Designing a nanobody against an EthD domain-containing protein

The target is an EthD domain-containing protein from Alphaproteobacteria.

Target sequence: MIKVISMLKRRADITHQHFSDYWYNIHAPLGNRIAPADALSARYVQNHALTMKGGGEAPYDAVAELYFEDMAAMKRWTDWYHSEAGKPLRDDELNFMDVSQRVIVVTDERVMRDNLTERLAALKGASK

Starting nanobody, numbered sequentially along the chain: QVKLQQSGGGLVQPGGSLRLSCAASESISDIVNRGWYRQAPGNQRELVATINKNGYIYYADSVKGRFTISRDNAKNTVYLQMNNLEPGDTAVYYCNLRQALDDGSGKNYWGQGTQVTVSS

All structures and binding effects here are computed predictions, not experimental findings.

1. The first variant puts N52Y and G104V into the starting nanobody, our initial template. Against the target, it is predicted to perform far worse than the template. Asn52 in CDR2 hydrogen-bonds to the target's Tyr22, while Gly104 in CDR3 only grazes the target's Leu94 and Val99. Both replacements are bulkier and may crowd the interface, but the variant has no reliable pose in which to check.

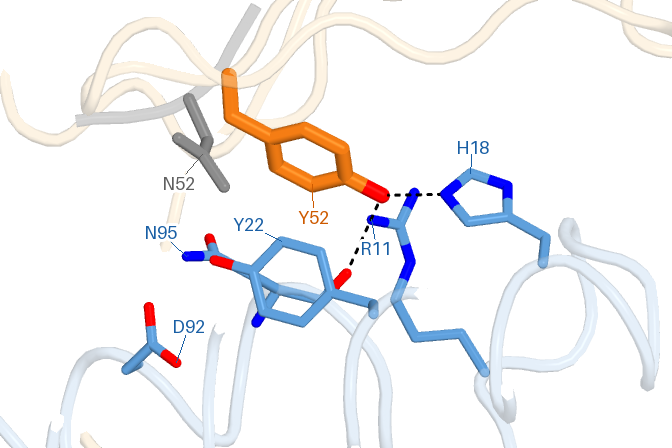
N52Y near the target's Arg11, His18, Tyr22, Asp92 and Asn95, with the old side chain in gray, the new one in orange and target residues in blue. Dashes in these pictures mark polar contacts in a single prediction; some don't hold up in repeat predictions, and the text doesn't count them.

2. Next come R98W and S105W, both in CDR3. Their predicted effect is to weaken binding greatly. The template's Arg98 forms a salt bridge with the target's Asp13, hydrogen-bonds to the backbone of Leu94 and lies against the like-charged Arg11. Ser105 just brushes Leu94. Tryptophan cannot keep the salt bridge, and two large rings may be hard to accommodate. No convincing complex emerges.

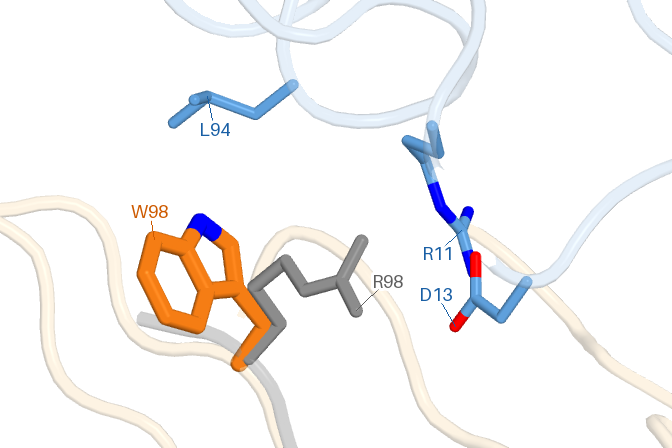
R98W overlaid on the template's pose, with the target's Arg11, Asp13 and Leu94.

3. With G104V and G106L in CDR3, predicted binding moves sharply downward. Both glycines lightly touch the target's Leu94, and Gly104 also reaches Val99. Hydrophobic side chains might seem a natural match for those residues, yet the variant finds no dependable pose. Glycine allows backbone shapes that other residues resist, so the loop may need that freedom at one of these positions.

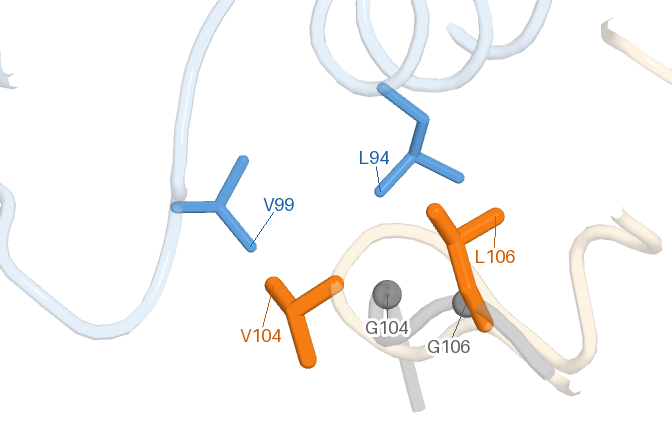
G104V and G106L overlaid on the template's pose, with the target's Leu94 and Val99.

4. On substituting K53N and Y58F in CDR2, predicted binding goes up. Lys53 has no stable contact, whereas the shorter, neutral Asn53 hydrogen-bonds to the target's Asn95. Phe58 rests against the target's His18 as tyrosine did, so that contact does not seem to need the hydroxyl. Elsewhere, the nanobody's Ala100 settles against Asp91, and Arg98 stops pressing on Arg11. The gain cannot be assigned to either substitution alone. Both carry forward in the new template.

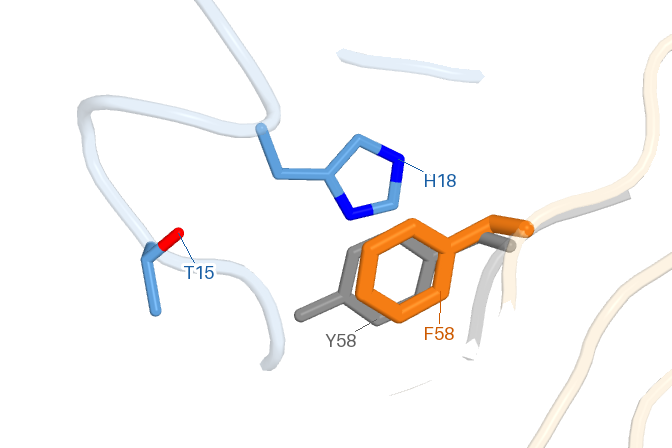
Y58F beside the target's Thr15 and His18.

5. The variant with F58T and G106D is predicted to perform far worse than the template. Threonine removes the aromatic ring that lies against the target's His18 and is probably too short to replace it. Aspartate puts a charge where Gly106 skims the hydrophobic Leu94. Either could be costly, and without a trustworthy pose the cause stays open.

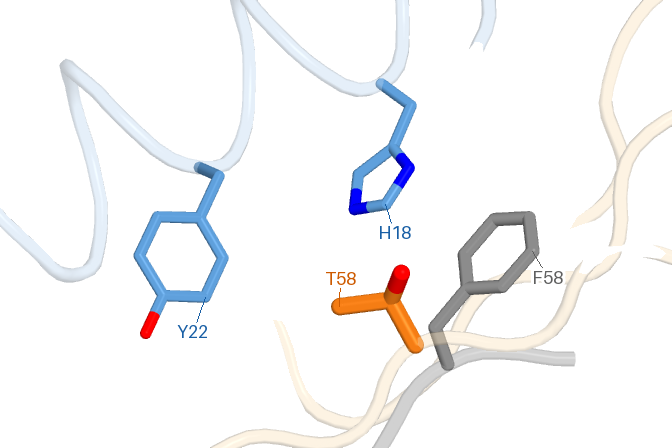
F58T with the target's His18 and Tyr22.

6. Pairing N52F with F58T is expected to weaken binding severely, and yields no credible pose. In the template, Asn52 hydrogen-bonds to the target's Tyr22 and nestles against Asn95. Phenylalanine's side chain cannot make that bond, while Thr58 again gives up the ring facing His18. Both aromatic replacements at 52 have now fared poorly, which suggests a preference for a small polar residue, though neither is tested alone.

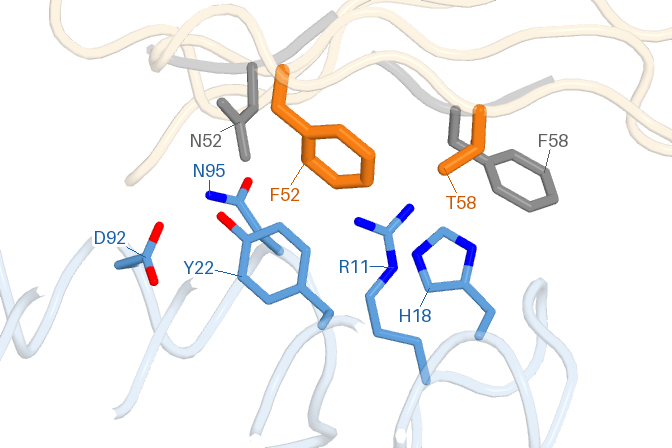
N52F and F58T among the target's Arg11, His18, Tyr22, Asp92 and Asn95.

7. For V32P in CDR1 and R98K in CDR3, the predicted direction is steeply downward. Val32 sits against the target's Asp91 and Leu94, while Arg98 in this template makes only glancing contact with Leu94. Lysine preserves the charge, whereas proline restricts the backbone and could reshape CDR1. That makes V32P a plausible suspect, but there is no reliable pose to confirm it.

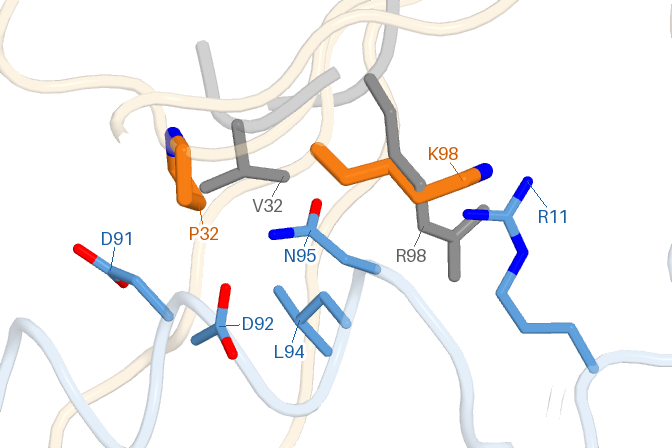
V32P and R98K with the target's Arg11, Asp91, Asp92, Leu94 and Asn95.

8. With Y56H in CDR2 and A100K in CDR3, computed binding drops a long way. Tyr56 lies across the target's Tyr22 and Ile26, a hydrophobic surface that probably suits the smaller, more polar histidine less well. Ala100 fits against Asp91. A lysine there could in principle pair with the acid, but it needs much more room, and the variant does not settle into a clear binding mode.

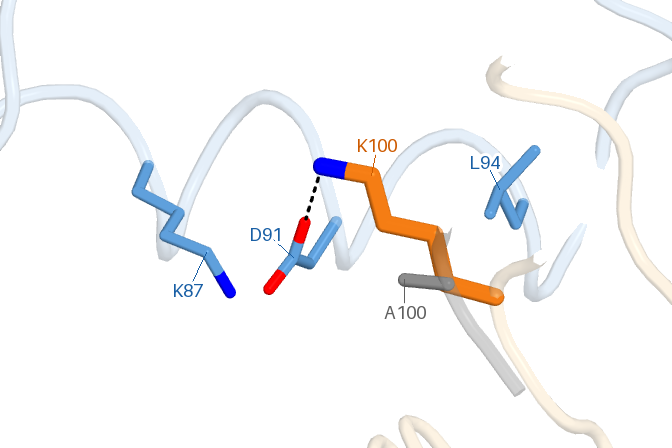
A100K near the target's Lys87, Asp91 and Leu94.

9. The form carrying D30N in CDR1 and Y56N in CDR2 is predicted to do far worse than the template. Asp30 has mixed surroundings, making a salt bridge with the target's Lys87 while sitting near the like-charged Asp91. Asparagine would remove attraction and repulsion together. At 56, it takes away the ring covering Tyr22 and Ile26. The pose is too uncertain to show any new contacts.

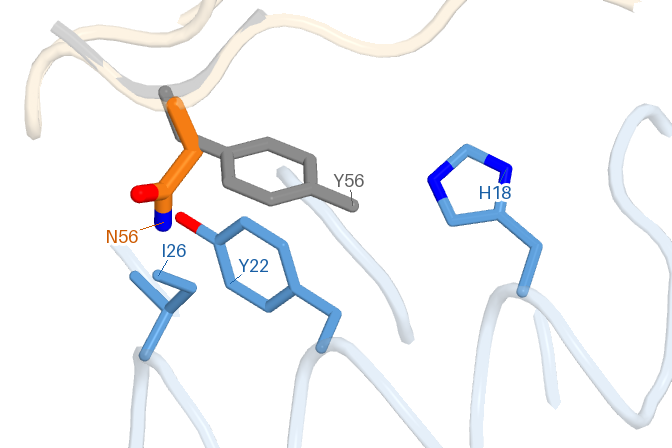
Y56N overlaid on the template's pose, with the target's His18, Tyr22 and Ile26.

10. What S105T and G106L do to predicted binding is weaken it greatly. Ser105 and Gly106 both sit at the edge of the CDR3 interface, just touching the target's Leu94. Those slight contacts do little to explain the loss of a dependable pose. Branched side chains may disturb the shape of the loop itself.

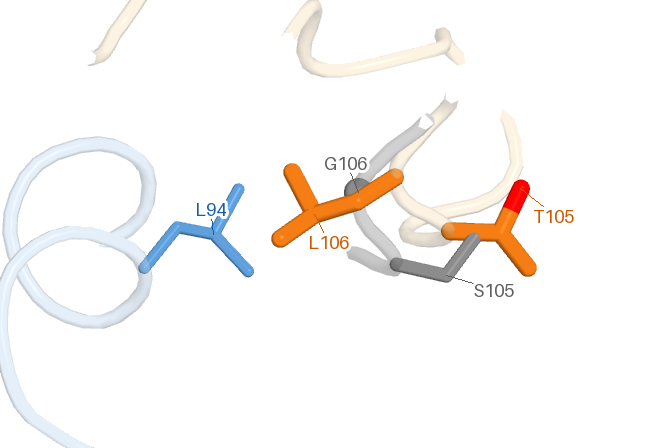
S105T and G106L overlaid on the template's pose, with the target's Leu94.

11. For N53P and Y56W in CDR2, modelled binding heads downward. Trp56 keeps the contacts with the target's Tyr22 and Ile26 and extends to His18, but Pro53 loses the hydrogen bond to Asn95. The nanobody's Asn52 also comes away from Asn95, Asn54 loses a hydrogen bond to Asp92, and Val32 shifts from Asp91 to Asn95. The wider reach of the ring apparently does not make up for the disrupted polar contacts, whichever substitution disturbs them.

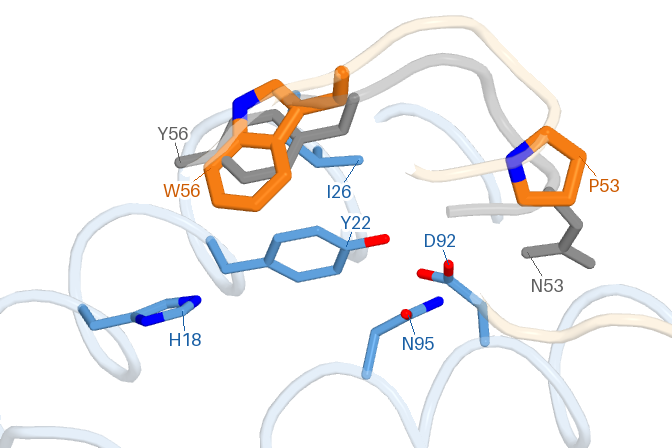
Y56W and N53P with the target's His18, Tyr22, Ile26, Asp92 and Asn95.

12. When R98L and G104D go into CDR3, predicted binding goes up. Where arginine only skimmed the target's Leu94, Leu98 packs against it, matching one hydrophobic side chain with another. Asp104 trades glycine's faint contacts for a salt bridge and close packing with the target's Arg90. The gain comes despite losing the nanobody's Asp30 salt bridge to Lys87 and its Asn53 hydrogen bond to Asn95. Both substitutions join K53N and Y58F in the template.

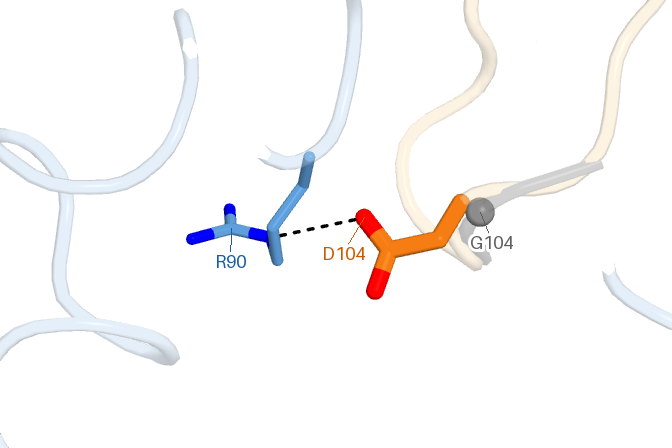
G104D beside the target's Arg90.

13. Against the target, the D30Q and G106V form is predicted to perform far worse than the template. Gln30 removes the charge conflict with the target's Asp91 but finds no lasting partner. Val106 turns a faint touch into packing on Arg11 and Leu94. Meanwhile, the rest of CDR3 loosens: Leu98 leaves Leu94, Ala100 leaves Asp91, and Asp104 no longer packs against Arg90. The local gain may come at the expense of the whole loop's fit.

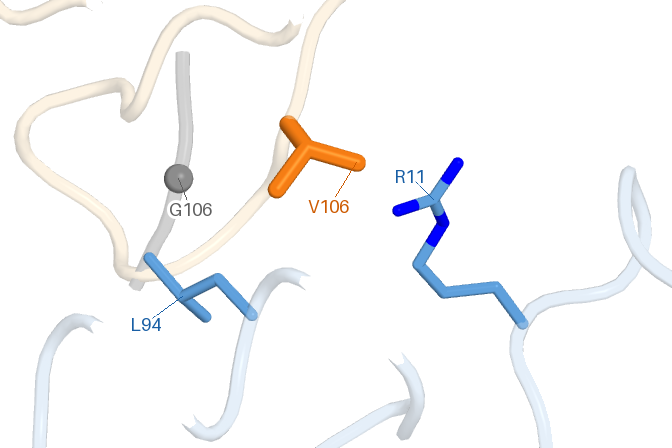
G106V with the target's Arg11 and Leu94.

14. Together, D30E and Y56N are predicted to weaken binding sharply. The longer Glu30 reaches the target's Lys87 for a salt bridge, though it remains near the like-charged Asp91. Asn56 still touches Ile26 but loses Tyr22. Since that is the contact that disappears, the missing aromatic ring is the likelier cause, in keeping with variants 8 and 9.

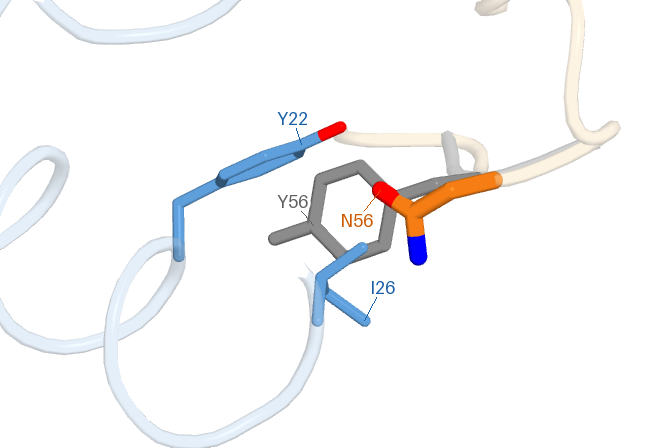
Y56N beside the target's Tyr22 and Ile26.

15. With S105N and G106S, the predicted trend is downward. Asn105 grazes the target's Leu94 much as serine did, and Ser106 lies more closely against it than glycine. The nanobody's Asn53 and Asn54 gain hydrogen bonds to Asn95 and Tyr22, respectively, while its Asn33 loses one to Asn95. Asp104 leaves Arg90 and ends up near the target's like-charged Glu93. Even modest additions here seem able to reposition the loop.

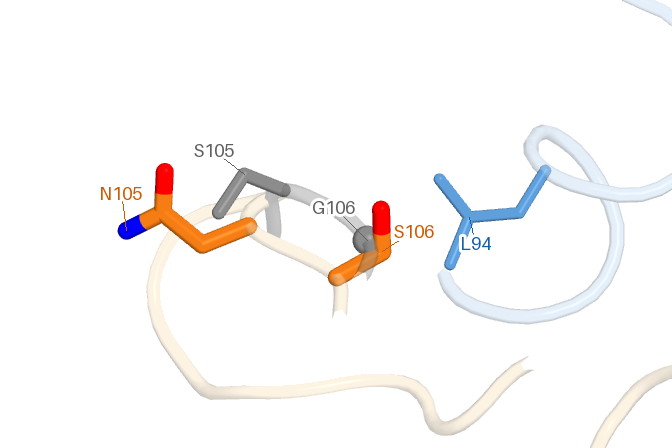
S105N and G106S next to the target's Leu94.

16. On introducing N54V in CDR2 and G106E in CDR3, computed binding goes down. Val54, like the asparagine before it, only brushes the target's Tyr22, Ile26 and Asp92. Glu106 forms a salt bridge with Arg11 and leans on Leu94, and Asn53 regains its bond to Asn95. However, the nanobody's framework Tyr37 loses its hydrogen bond to Arg11, and Asn33 loses its own to Asn95. The new salt bridge may simply compete with an existing contact.

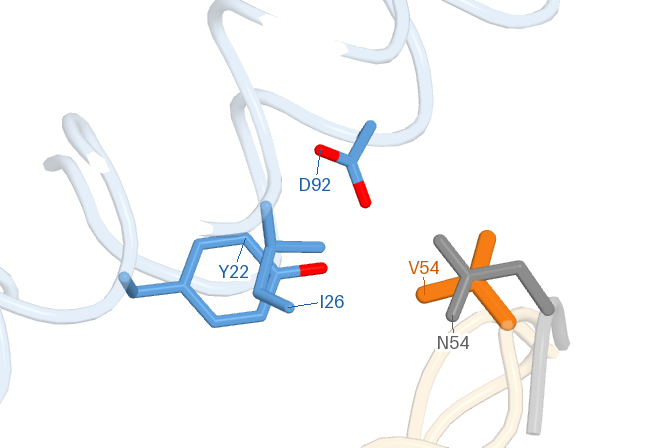
N54V with the target's Tyr22, Ile26 and Asp92.

17. F58Y and D104G restore two starting residues, and this form is predicted to perform on a par with the template. Tyr58 meets the target's His18 just as phenylalanine does. Gly104 gives up Arg90 and returns to skimming Leu94 and Val99. The nanobody's Asp30 recovers its salt bridge with Lys87, perhaps compensating, while Asn33 loses its bond to Asn95. This variant differs from the start only by K53N and R98L, suggesting that this pair can deliver the improvement. The template is unchanged.

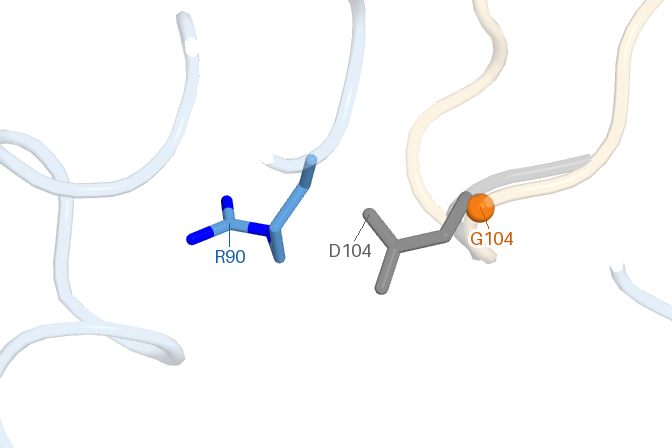
D104G beside the target's Arg90.

The best design overall is variant 12, carrying K53N, Y58F, R98L and G104D. It is predicted to bind far better than the starting nanobody, with moderate confidence in the modelled interface.

Final sequence: QVKLQQSGGGLVQPGGSLRLSCAASESISDIVNRGWYRQAPGNQRELVATINNNGYIFYADSVKGRFTISRDNAKNTVYLQMNNLEPGDTAVYYCNLLQALDDDSGKNYWGQGTQVTVSS

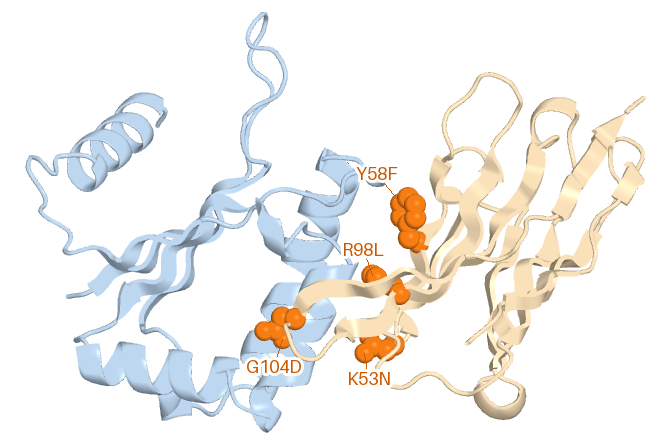
The whole final complex, with the target in pale blue, the nanobody in pale orange and the side chains that differ from the start as orange spheres.

So what does this target want? The predictions favor aromatic residues in CDR2: tyrosine at 56 over the target's Tyr22 and Ile26, and either phenylalanine or tyrosine at 58 against His18. They also favor compact hydrophobic residues along the helix bearing the target's Asp91 and Leu94, where the nanobody's Val32 touches both, Leu98 meets Leu94 and Ala100 meets Asp91.

Polar contacts complete the modelled interface. The nanobody's Asn52 hydrogen-bonds to Tyr22, Asn33 to Asn95, and Tyr37 to Arg11 and Asp13. Asparagine at 53 belongs to the favored combination, although its own hydrogen bond comes and goes. Aspartate at 104 pairs with the target's Arg90, but appears optional, since glycine does about as well when accompanied by Tyr58.

The predictions disfavor aromatic residues at 52, smaller polar residues at 56 or 58, and proline at 32 or 53. Every variant that replaces Asp30, Ser105 or Gly106 also fares worse, even when it adds a contact. Because substitutions always come in pairs, these are patterns rather than verdicts on single residues. The favored design keeps 105 and 106 small and preserves the contacts that the rest of CDR3 already makes.